Mutating a nanobody against a bacterial HEPN domain protein

A helical glutamate marks this site on a bacterial RiboL-PSP-HEPN domain-containing protein: two loops of the starting nanobody meet at this one residue.

Target: MEEPKRHVINLDALPKMYPTHSHEPIFWESLGRVVATFGFLEETLTKAIFAFTGTKPYSEEEVQKALDNWERKLQKALSDQLCNLIDTYGKAVREHPDATISNLDKLLEQLKEASKMRNVICHGSWRTPNSEGASVPFFVNRQQEKFDTAIDVDYLLQLQKSVSELICAVIDTVTHMGWQFPGSSGPGRIIWESQDHRSDLR

Starting nanobody: QVKLEESGGGLVQAGGSLRLSCAASGRTFSIDNMGWFRQTPGKERELVAAILIGFGLTHYADSVKGRFTISRDNAKSTVYLQMNSLKPEDTAVYYCAARRLLSEWDYWGPGTQVTVSS

Predicted starting complex, target first:
């Protein structure tokens, strides 16, 4: 019986595109589009947070406190999981005295479901697909619970479409107020020009 | 505590259709994933279809793809399994199950018999 040897990985012996080599290119295209769509959802939520916090009436003292809080929450949202961004968005809408968003709880529930799938998609380790082109990504959450669903191209396309619909629903909550969505050329009142924070602070 | 109750099982000829319903009651706010399992004597329960209740993402076992459809009502307290083009191999006890996504399937209905005659 030979004794165990210590080994170093021979990079030249690995398959091309290791470890992504086992899935068909369409799978990776679909996955990439899902990842990109989640990135746009995060930007959309950040802009919606800006709209609902930036249009809220404040006293002079409250404006400085609100700006400090907003900057901290925005930095946390940019560095934190999507779930925290969704909570911040929900709070921003609920605390706006003029907001008339119907079905906000349903939208937040849908966003939170999407964030669970975002974590699986972005942090899971993809395994060799079965004969139908599906694989169960290895993903374990903080509670040590393991993801157990085989994901194929159809599943990824469903997810991409659903996240796109959520993006539109978030944008709608802003434009429903009559406001132009931040950074867009769409309809509505331009809220950063109407909310001169330096003038109001004084 | 979530309570699940299935309905819609029965006897049907091959090629026919059935629709199963599962009503959830109790503290349903903690569940976001529901599904249908089936079991034949001497075999383990197998997942047939599952849905994320909030935004409707669906998954199916390969053996039922194209024939079965899982759906939910707008209130998210009832899920359905539409079973078309039934085969004798689909004969089983069908169970509704619910969980929080990634958790164990902790909530189960009592099951409903589906029998497909040739």
């Amino acid at each position: 019986m030979e004794e165990p040897k210590r080994h170093v990985i021979n990079l030249d012996a690995l398959p091309k595109m290791y470890p992504t080599h086992s899935h068909e290119p369409i799978f990776w295209e679909s996955l990439g589009r899902v990842v990109a769509t989640f990135g746009f959802l995060e930007e959309t939520l950040t802009k919606a947070i800006f709209a609902f916090t930036g249009t809220k009436p404040y006293s002079e003292e409250e404006v400085q406190k609100a700006l400090d809080n907003w900057e901290r929450k925005l930095q946390k949202a940019l560095s934190d999981q999507l779930c925290n961004l969704i909570d911040t968005y929900g709070k921003a809408v609920r605390e706006h005295p003029d907001a008339t968003i119907s079905n906000l709880d349903k939208l937040l529930e849908q966003l939170k479901e999407a964030s669970k799938m975002r974590n699986v998609i972005c942090h899971g380790s993809w395994r060799t697909p079965n004969s139908e082109g599906a694989s169960v990504p290895f993903f374990v959450n903080r509670q040590q619970e393991k993801f157990d669903t085989a994901i194929d191209v159809d599943y990824l396309l469903q997810l991409q479409k659903s996240v796109s619909e959520l993006i539109c629903a978030v944008i709608d909550t802003v434009t429903h107020m009559g406001w132009q969505f931040p950074g867009s050329s769409g309809p509505g009142r331009i809220i950063w020009e109407s909310q001169d924070h330096r003038s109001d602070l004084r | 505590q979530v309570k699940l109750e299935e309905s819609g099982g029965g006897l049907v000829q091959a090629g026919g259709s059935l629709r199963l319903s599962c009503a959830a009651s109790g503290r349903t706010f903690s569940i976001d994933n529901m599904g249908w399992f089936r079991q034949t004597p001497g075999k383990e329960r197998e997942l047939v279809a599952a849905i994320l209740i909030g935004f409707g993402l669906t998954h199916y076992a390969d053996s039922v793809k194209g024939r079965f459809t899982i759906s939910r009502d707008n209130a998210k307290s009832t899920v359905y399994l539409q079973m078309n083009s039934l085969k004798p191999e689909d004969t089983a006890v069908y169970y509704c199950a619910a969980r929080r996504l990634l958790s164990e399937w902790d909530y189960w209905g009592p099951g409903t018999q589906v029998t497909v005659s040739s």

Residues are numbered sequentially along each chain, not by an antibody scheme. The glutamate is the target's Glu113. The binder's CDR2 lies against its helix and the one bearing Tyr155, Gln158 and Ser162, while CDR3 reaches an acidic target loop containing Glu145 and Asp148.

Every structure and effect on binding here is a model's prediction, presumably reasonable but not measured. Each variant is made from, and compared with, the best design so far, called the template.

What does F55L+L101R do to the starting design?

Result: It is predicted to improve binding and becomes the template. In CDR2, the smaller Leu55 keeps phenylalanine's contacts with target Gln110, Glu113, Ala114 and Ser162, gives up Leu159, and adds a backbone hydrogen bond to Ser162. In CDR3, residue 101 moves from target Lys116 to Glu145, a suitable neighbour for arginine, although binder Arg100 loses its salt bridge there. Either mutation could be responsible.

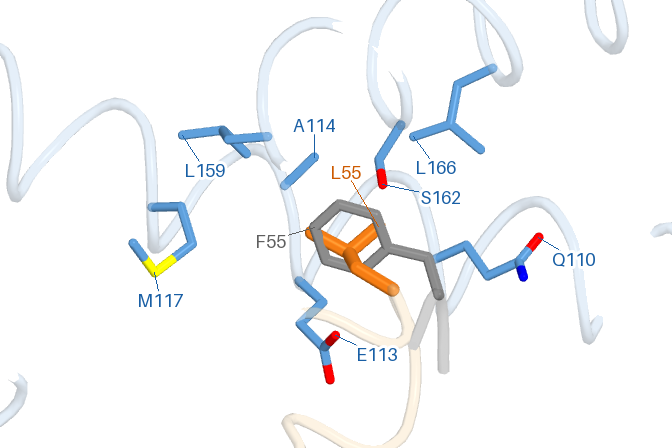
F55L near Glu113, Ala114 and Ser162, with the old side chain gray, the new one orange and target residues blue. The close-ups each come from a single predicted structure, whose polar contacts are dashed; a bond that most other predictions lack is treated as absent in the text.

How does G54Y+H59L in CDR2 fare?

Result: It ranks far worse. Binder Gly54 loses its backbone hydrogen bonds to target Gln110 and Glu113, and binder His59 its packing against target Thr149 and Tyr155. The nanobody adopts a different pose, in which neither replacement finds a lasting partner.

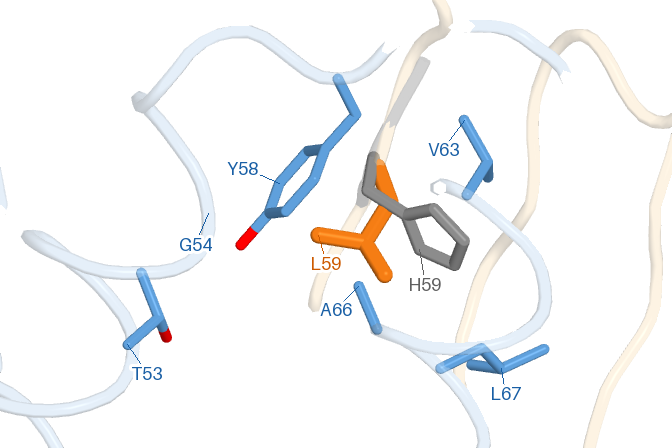
H59L near target Tyr58, Val63 and Leu67, with the template overlaid on the variant's pose.

What follows from L52D+R99K?

Result: The variant underperforms in silico. In CDR2, Leu52 rests against target Glu113 and Met117, whereas aspartate puts a negative charge beside that glutamate. Repulsion may explain why binder Gly54 loses its hydrogen bonds. In CDR3, Lys99 preserves the salt bridge to target Asp148, making L52D the likelier cause.

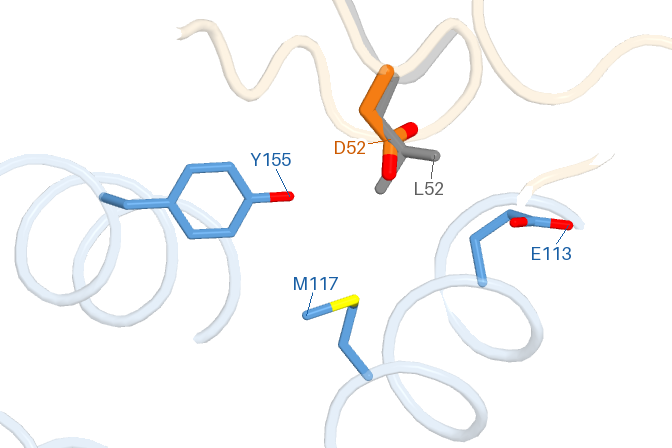
L52D beside target Glu113, Met117 and Tyr155.

What about L52N+L102K?

Result: The modelled interface deteriorates. The binder's Asn52 only grazes target Glu113, and its Lys102 trades leucine's packing against target Phe147 for a faint contact with Glu145. The CDR2 backbone also loses its hydrogen bonds to Glu113. Both mutations remove nonpolar contact, so either may contribute.

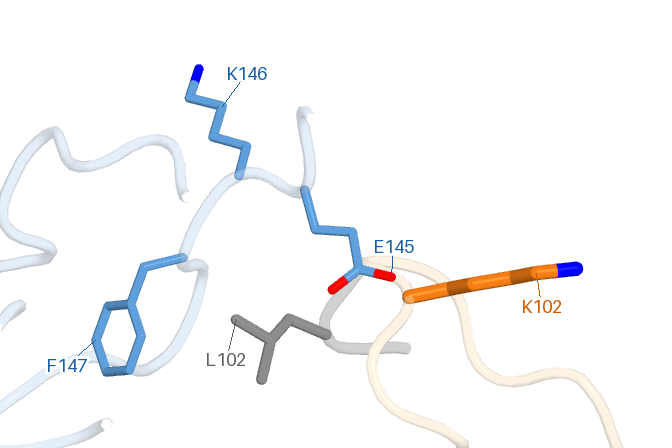
L102K beside target Glu145, Lys146 and Phe147.

How does CDR2 respond to G54H+G56Y?

Result: The pair is predicted to impair binding severely. In the template, Gly54 hydrogen-bonds to the target's Glu113 helix and Gly56 skims target Gln158. The model cannot place the variant reliably, perhaps because the rings crowd the loop or disfavor backbone angles that glycine allows.

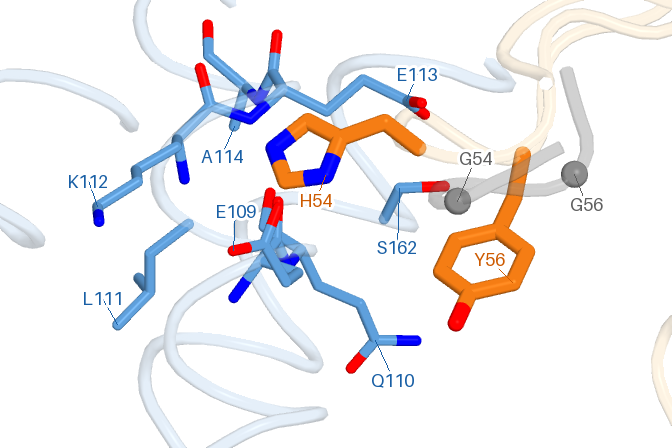
G54H+G56Y overlaid on the template's pose, near target Gln110, Glu113 and Ser162.

What happens with I53H+L55S, in the same loop?

Result: By the model, this variant is much less likely to bind. Binder Ile53 has only marginal contact with target Glu113, but Leu55 nestles between the target helices, and serine would remove most of its nonpolar surface. That is a plausible cause, though no dependable complex emerges to confirm it.

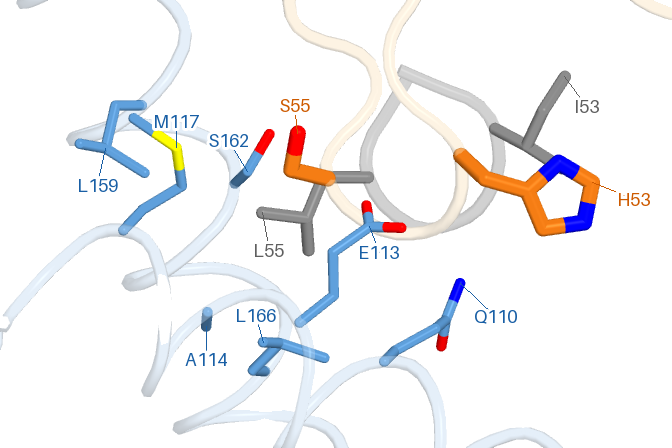
I53H+L55S overlaid on the template's pose, near target Glu113, Ala114 and Leu159.

What does R99H do on its own?

Result: It ranks worse. The CDR3 arginine forms a salt bridge with target Asp148, which the shorter, mostly neutral histidine scarcely reaches. The pose shifts, and binder Leu55 loses its hydrogen bond to target Ser162. Since lysine keeps the bridge, this contact seems to need a long, positive side chain.

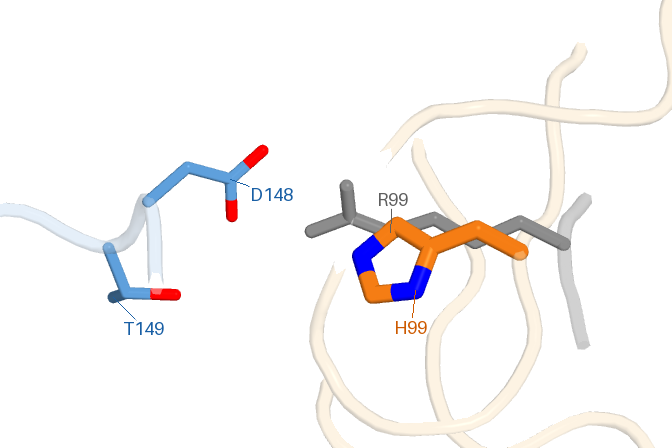
R99H beside target Asp148 and Thr149.

How does L55F+S103A compare with the template?

Result: It underperforms badly in silico. Phenylalanine returns to the binder position facing target Ala114 and Ser162, while CDR3 loses a serine that lightly touches target Lys146 and Asp148. The model finds no convincing placement. The contacts do not explain this, since the starting design accommodates Phe55.

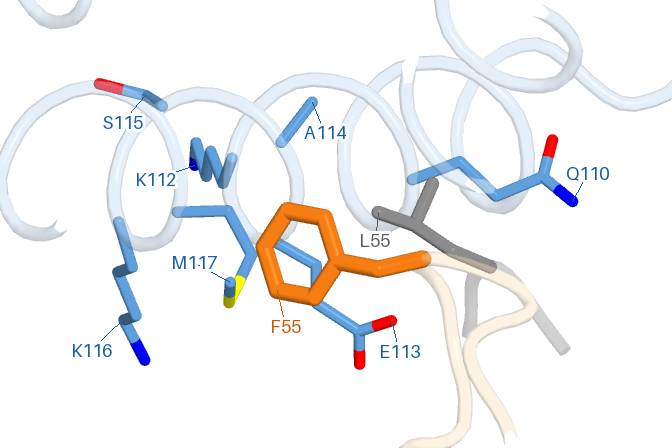
L55F overlaid on the template's pose, near target Gln110, Glu113 and Ala114.

What is the effect of F29S in CDR1?

Result: Predicted binding is essentially unchanged, and the template is retained. Neither side chain makes sustained contact with the target, which probably explains why losing the ring matters so little.

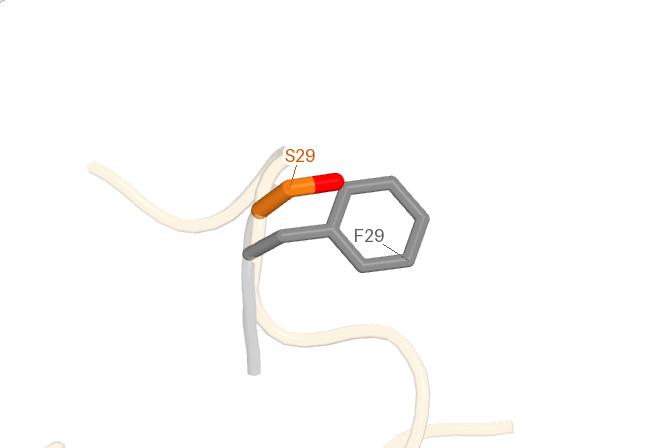
F29S, with no target residue close enough to draw.

What does G54I do in CDR2?

Result: It is predicted to impair binding. Isoleucine lies against target Glu109, Gln110 and Glu113, but glycine's backbone hydrogen bonds disappear, as do those of binder Leu55. The added packing apparently cannot replace a close approach of the backbone, which also fits both earlier variants with bulky residues here.

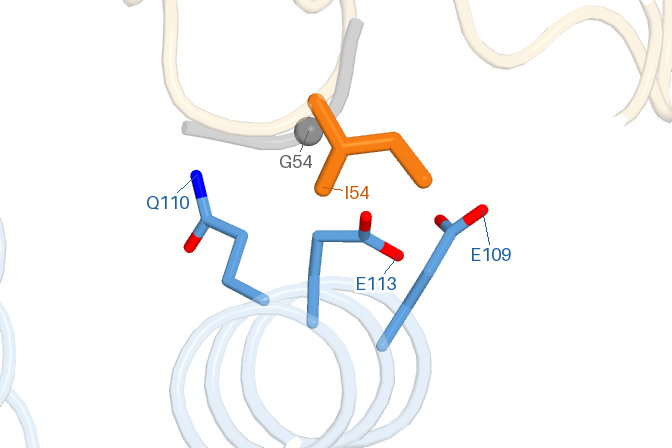
G54I beside target Glu109, Gln110 and Glu113.

Where does I53T+S103D rank?

Result: It ranks worse. Binder residue 53 still just brushes target Glu113, while Asp103 in CDR3 brings a negative charge to the edge of target Glu145, Lys146 and Asp148. Binder His59 also loses contact with target Tyr155. Repulsion from the acidic loop is possible, but the two mutations are not tested separately.

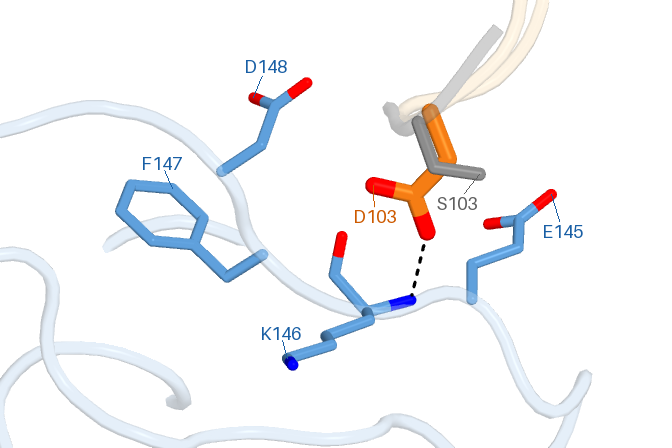
S103D near target Glu145, Lys146 and Asp148.

What comes of L55K alone?

Result: The modelled interface deteriorates sharply, leaving no trustworthy arrangement of the two chains. The binder's leucine sits against target Ala114 and Ser162, where lysine would presumably have to bury its charge. The nearby Glu113 does not appear to compensate.

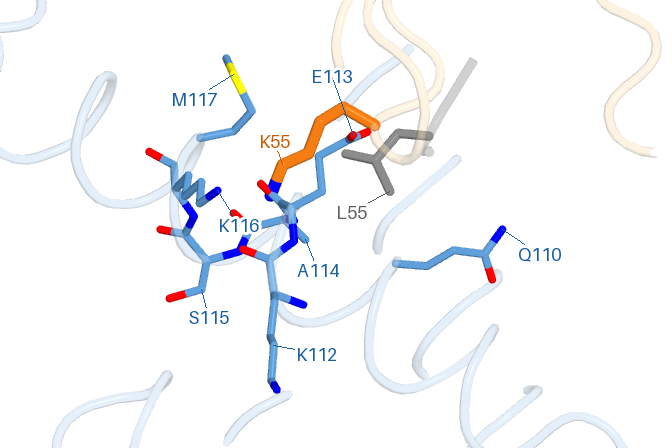
L55K overlaid on the template's pose, near target Glu113, Ala114 and Met117.

How does T58R+H59R in CDR2 perform?

Result: The model makes it far less likely to bind. In the template, Thr58 holds target Gln158 through backbone and side-chain hydrogen bonds, and His59 leans on target Thr149 and Tyr155. Two long, charged side chains may not fit these close contacts, but the variant's placement is too uncertain to tell.

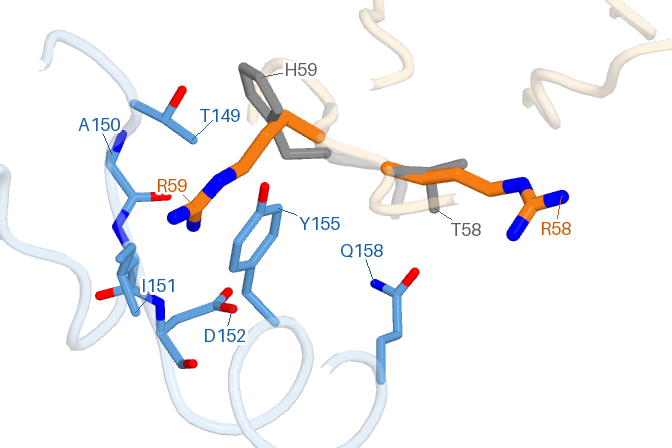
T58R+H59R overlaid on the template's pose, near target Thr149, Tyr155 and Gln158.

What is the effect of N33E in CDR1?

Result: It outperforms the template in silico and replaces it. Neither asparagine nor glutamate touches the target consistently, and binder Arg101 loses its packing against target Glu145. The gain belongs to this mutation, but the contacts do not account for it.

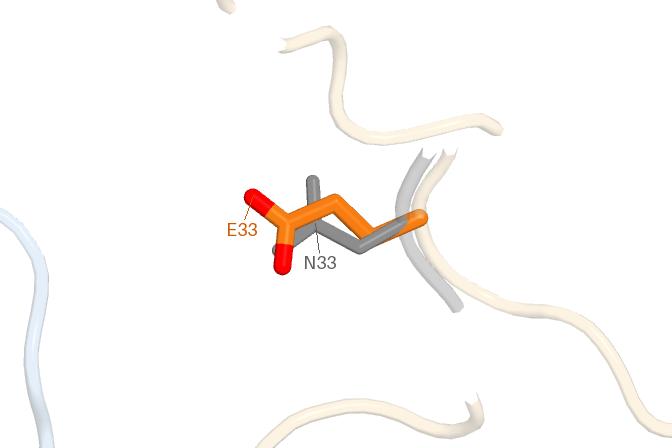
N33E, with no target residue near enough to show.

What does adding I53L+D106K do?

Result: The modelled interface improves, and both mutations are carried forward. Residue 53 in CDR2 gives up its slight contact with target Glu113, and residue 106 in CDR3 has no regular target partner before or after. Binder Arg101, however, gains a hydrogen bond to target Tyr155. The effect may be indirect, through loop shape or charge, and cannot be assigned to either mutation.

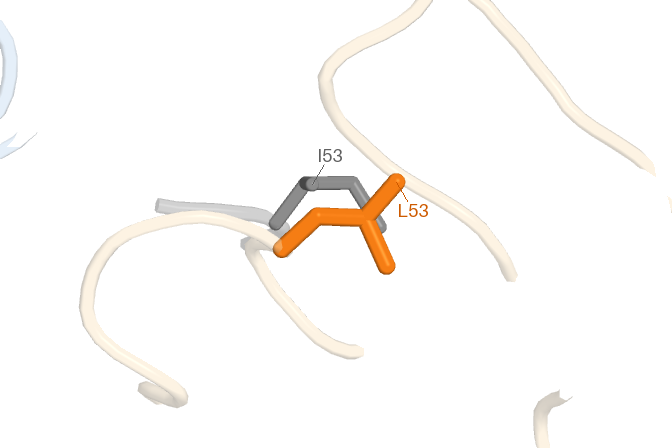
I53L, with no target residue within drawing distance.

How does CDR3 respond to L102F+S103G?

Result: The variant ranks about level, so the template stays. Binder Phe102 keeps leucine's contacts with target Glu145 and Phe147 and adds Val120, Phe139 and Asn141. Binder residue 103 still only grazes Glu145. The broader contact brings no net predicted gain, perhaps because glycine's flexibility offsets it.

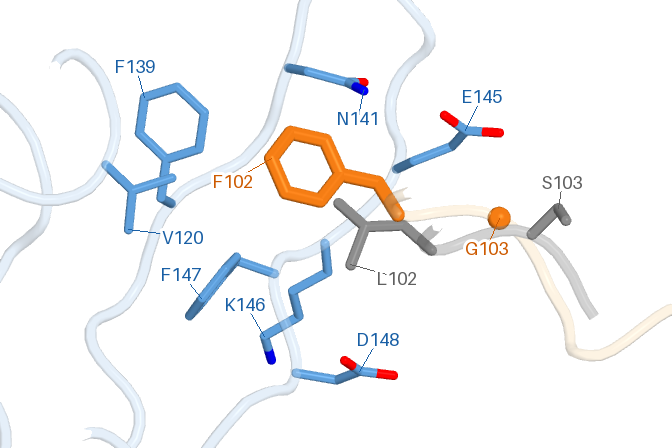
L102F+S103G near target Val120, Phe139, Asn141, Glu145 and Phe147.

The best design overall carries N33E+I53L+F55L+L101R+D106K. It ranks far better than the start, and the model is confident in its interface.

Final nanobody: QVKLEESGGGLVQAGGSLRLSCAASGRTFSIDEMGWFRQTPGKERELVAAILLGLGLTHYADSVKGRFTISRDNAKSTVYLQMNSLKPEDTAVYYCAARRRLSEWKYWGPGTQVTVSS

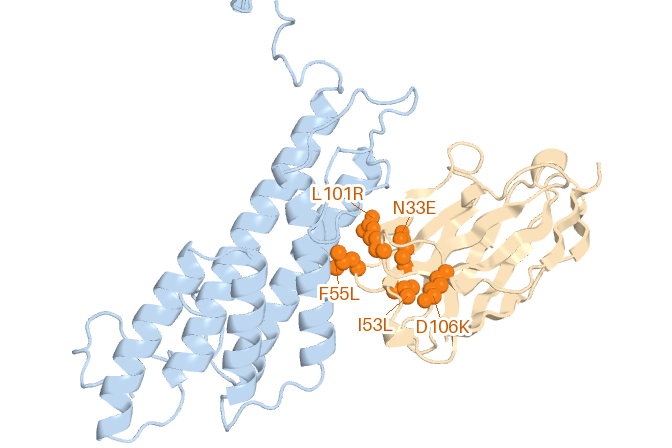
The final complex, with the target pale blue, the binder pale orange and side chains that differ from the start as orange spheres.

For this target, the predictions favor a CDR2 that fits closely against the helices. Glycine at binder position 54 allows backbone hydrogen bonds to target Gln110 and Glu113, and leucines at 52, 55 and 57 supply nonpolar packing. Binder Thr58 hydrogen-bonds to target Gln158, and His59 rests against target Thr149 and Tyr155. The case for binder Leu57 comes from contacts alone, as does that for the framework's Lys65, which pairs with target Asp152.

In CDR3, the predictions favor long, positive side chains and one hydrophobic residue. Arg99 and Arg100 form salt bridges with target Asp148 and Glu145 respectively, Arg101 hydrogen-bonds to target Thr149 and Tyr155, and leucine or phenylalanine at 102 meets target Phe147. Outside the direct contacts, the binder's Glu33 and the pair Leu53 and Lys106 are worth keeping.

Single mutations argue against bulk at binder position 54, lysine at 55 and loss of the salt bridge at 99. Paired mutations suggest, less firmly, avoiding polar replacements for Leu52, Leu55 or Leu102, an acid at 103, and arginines at 58 and 59.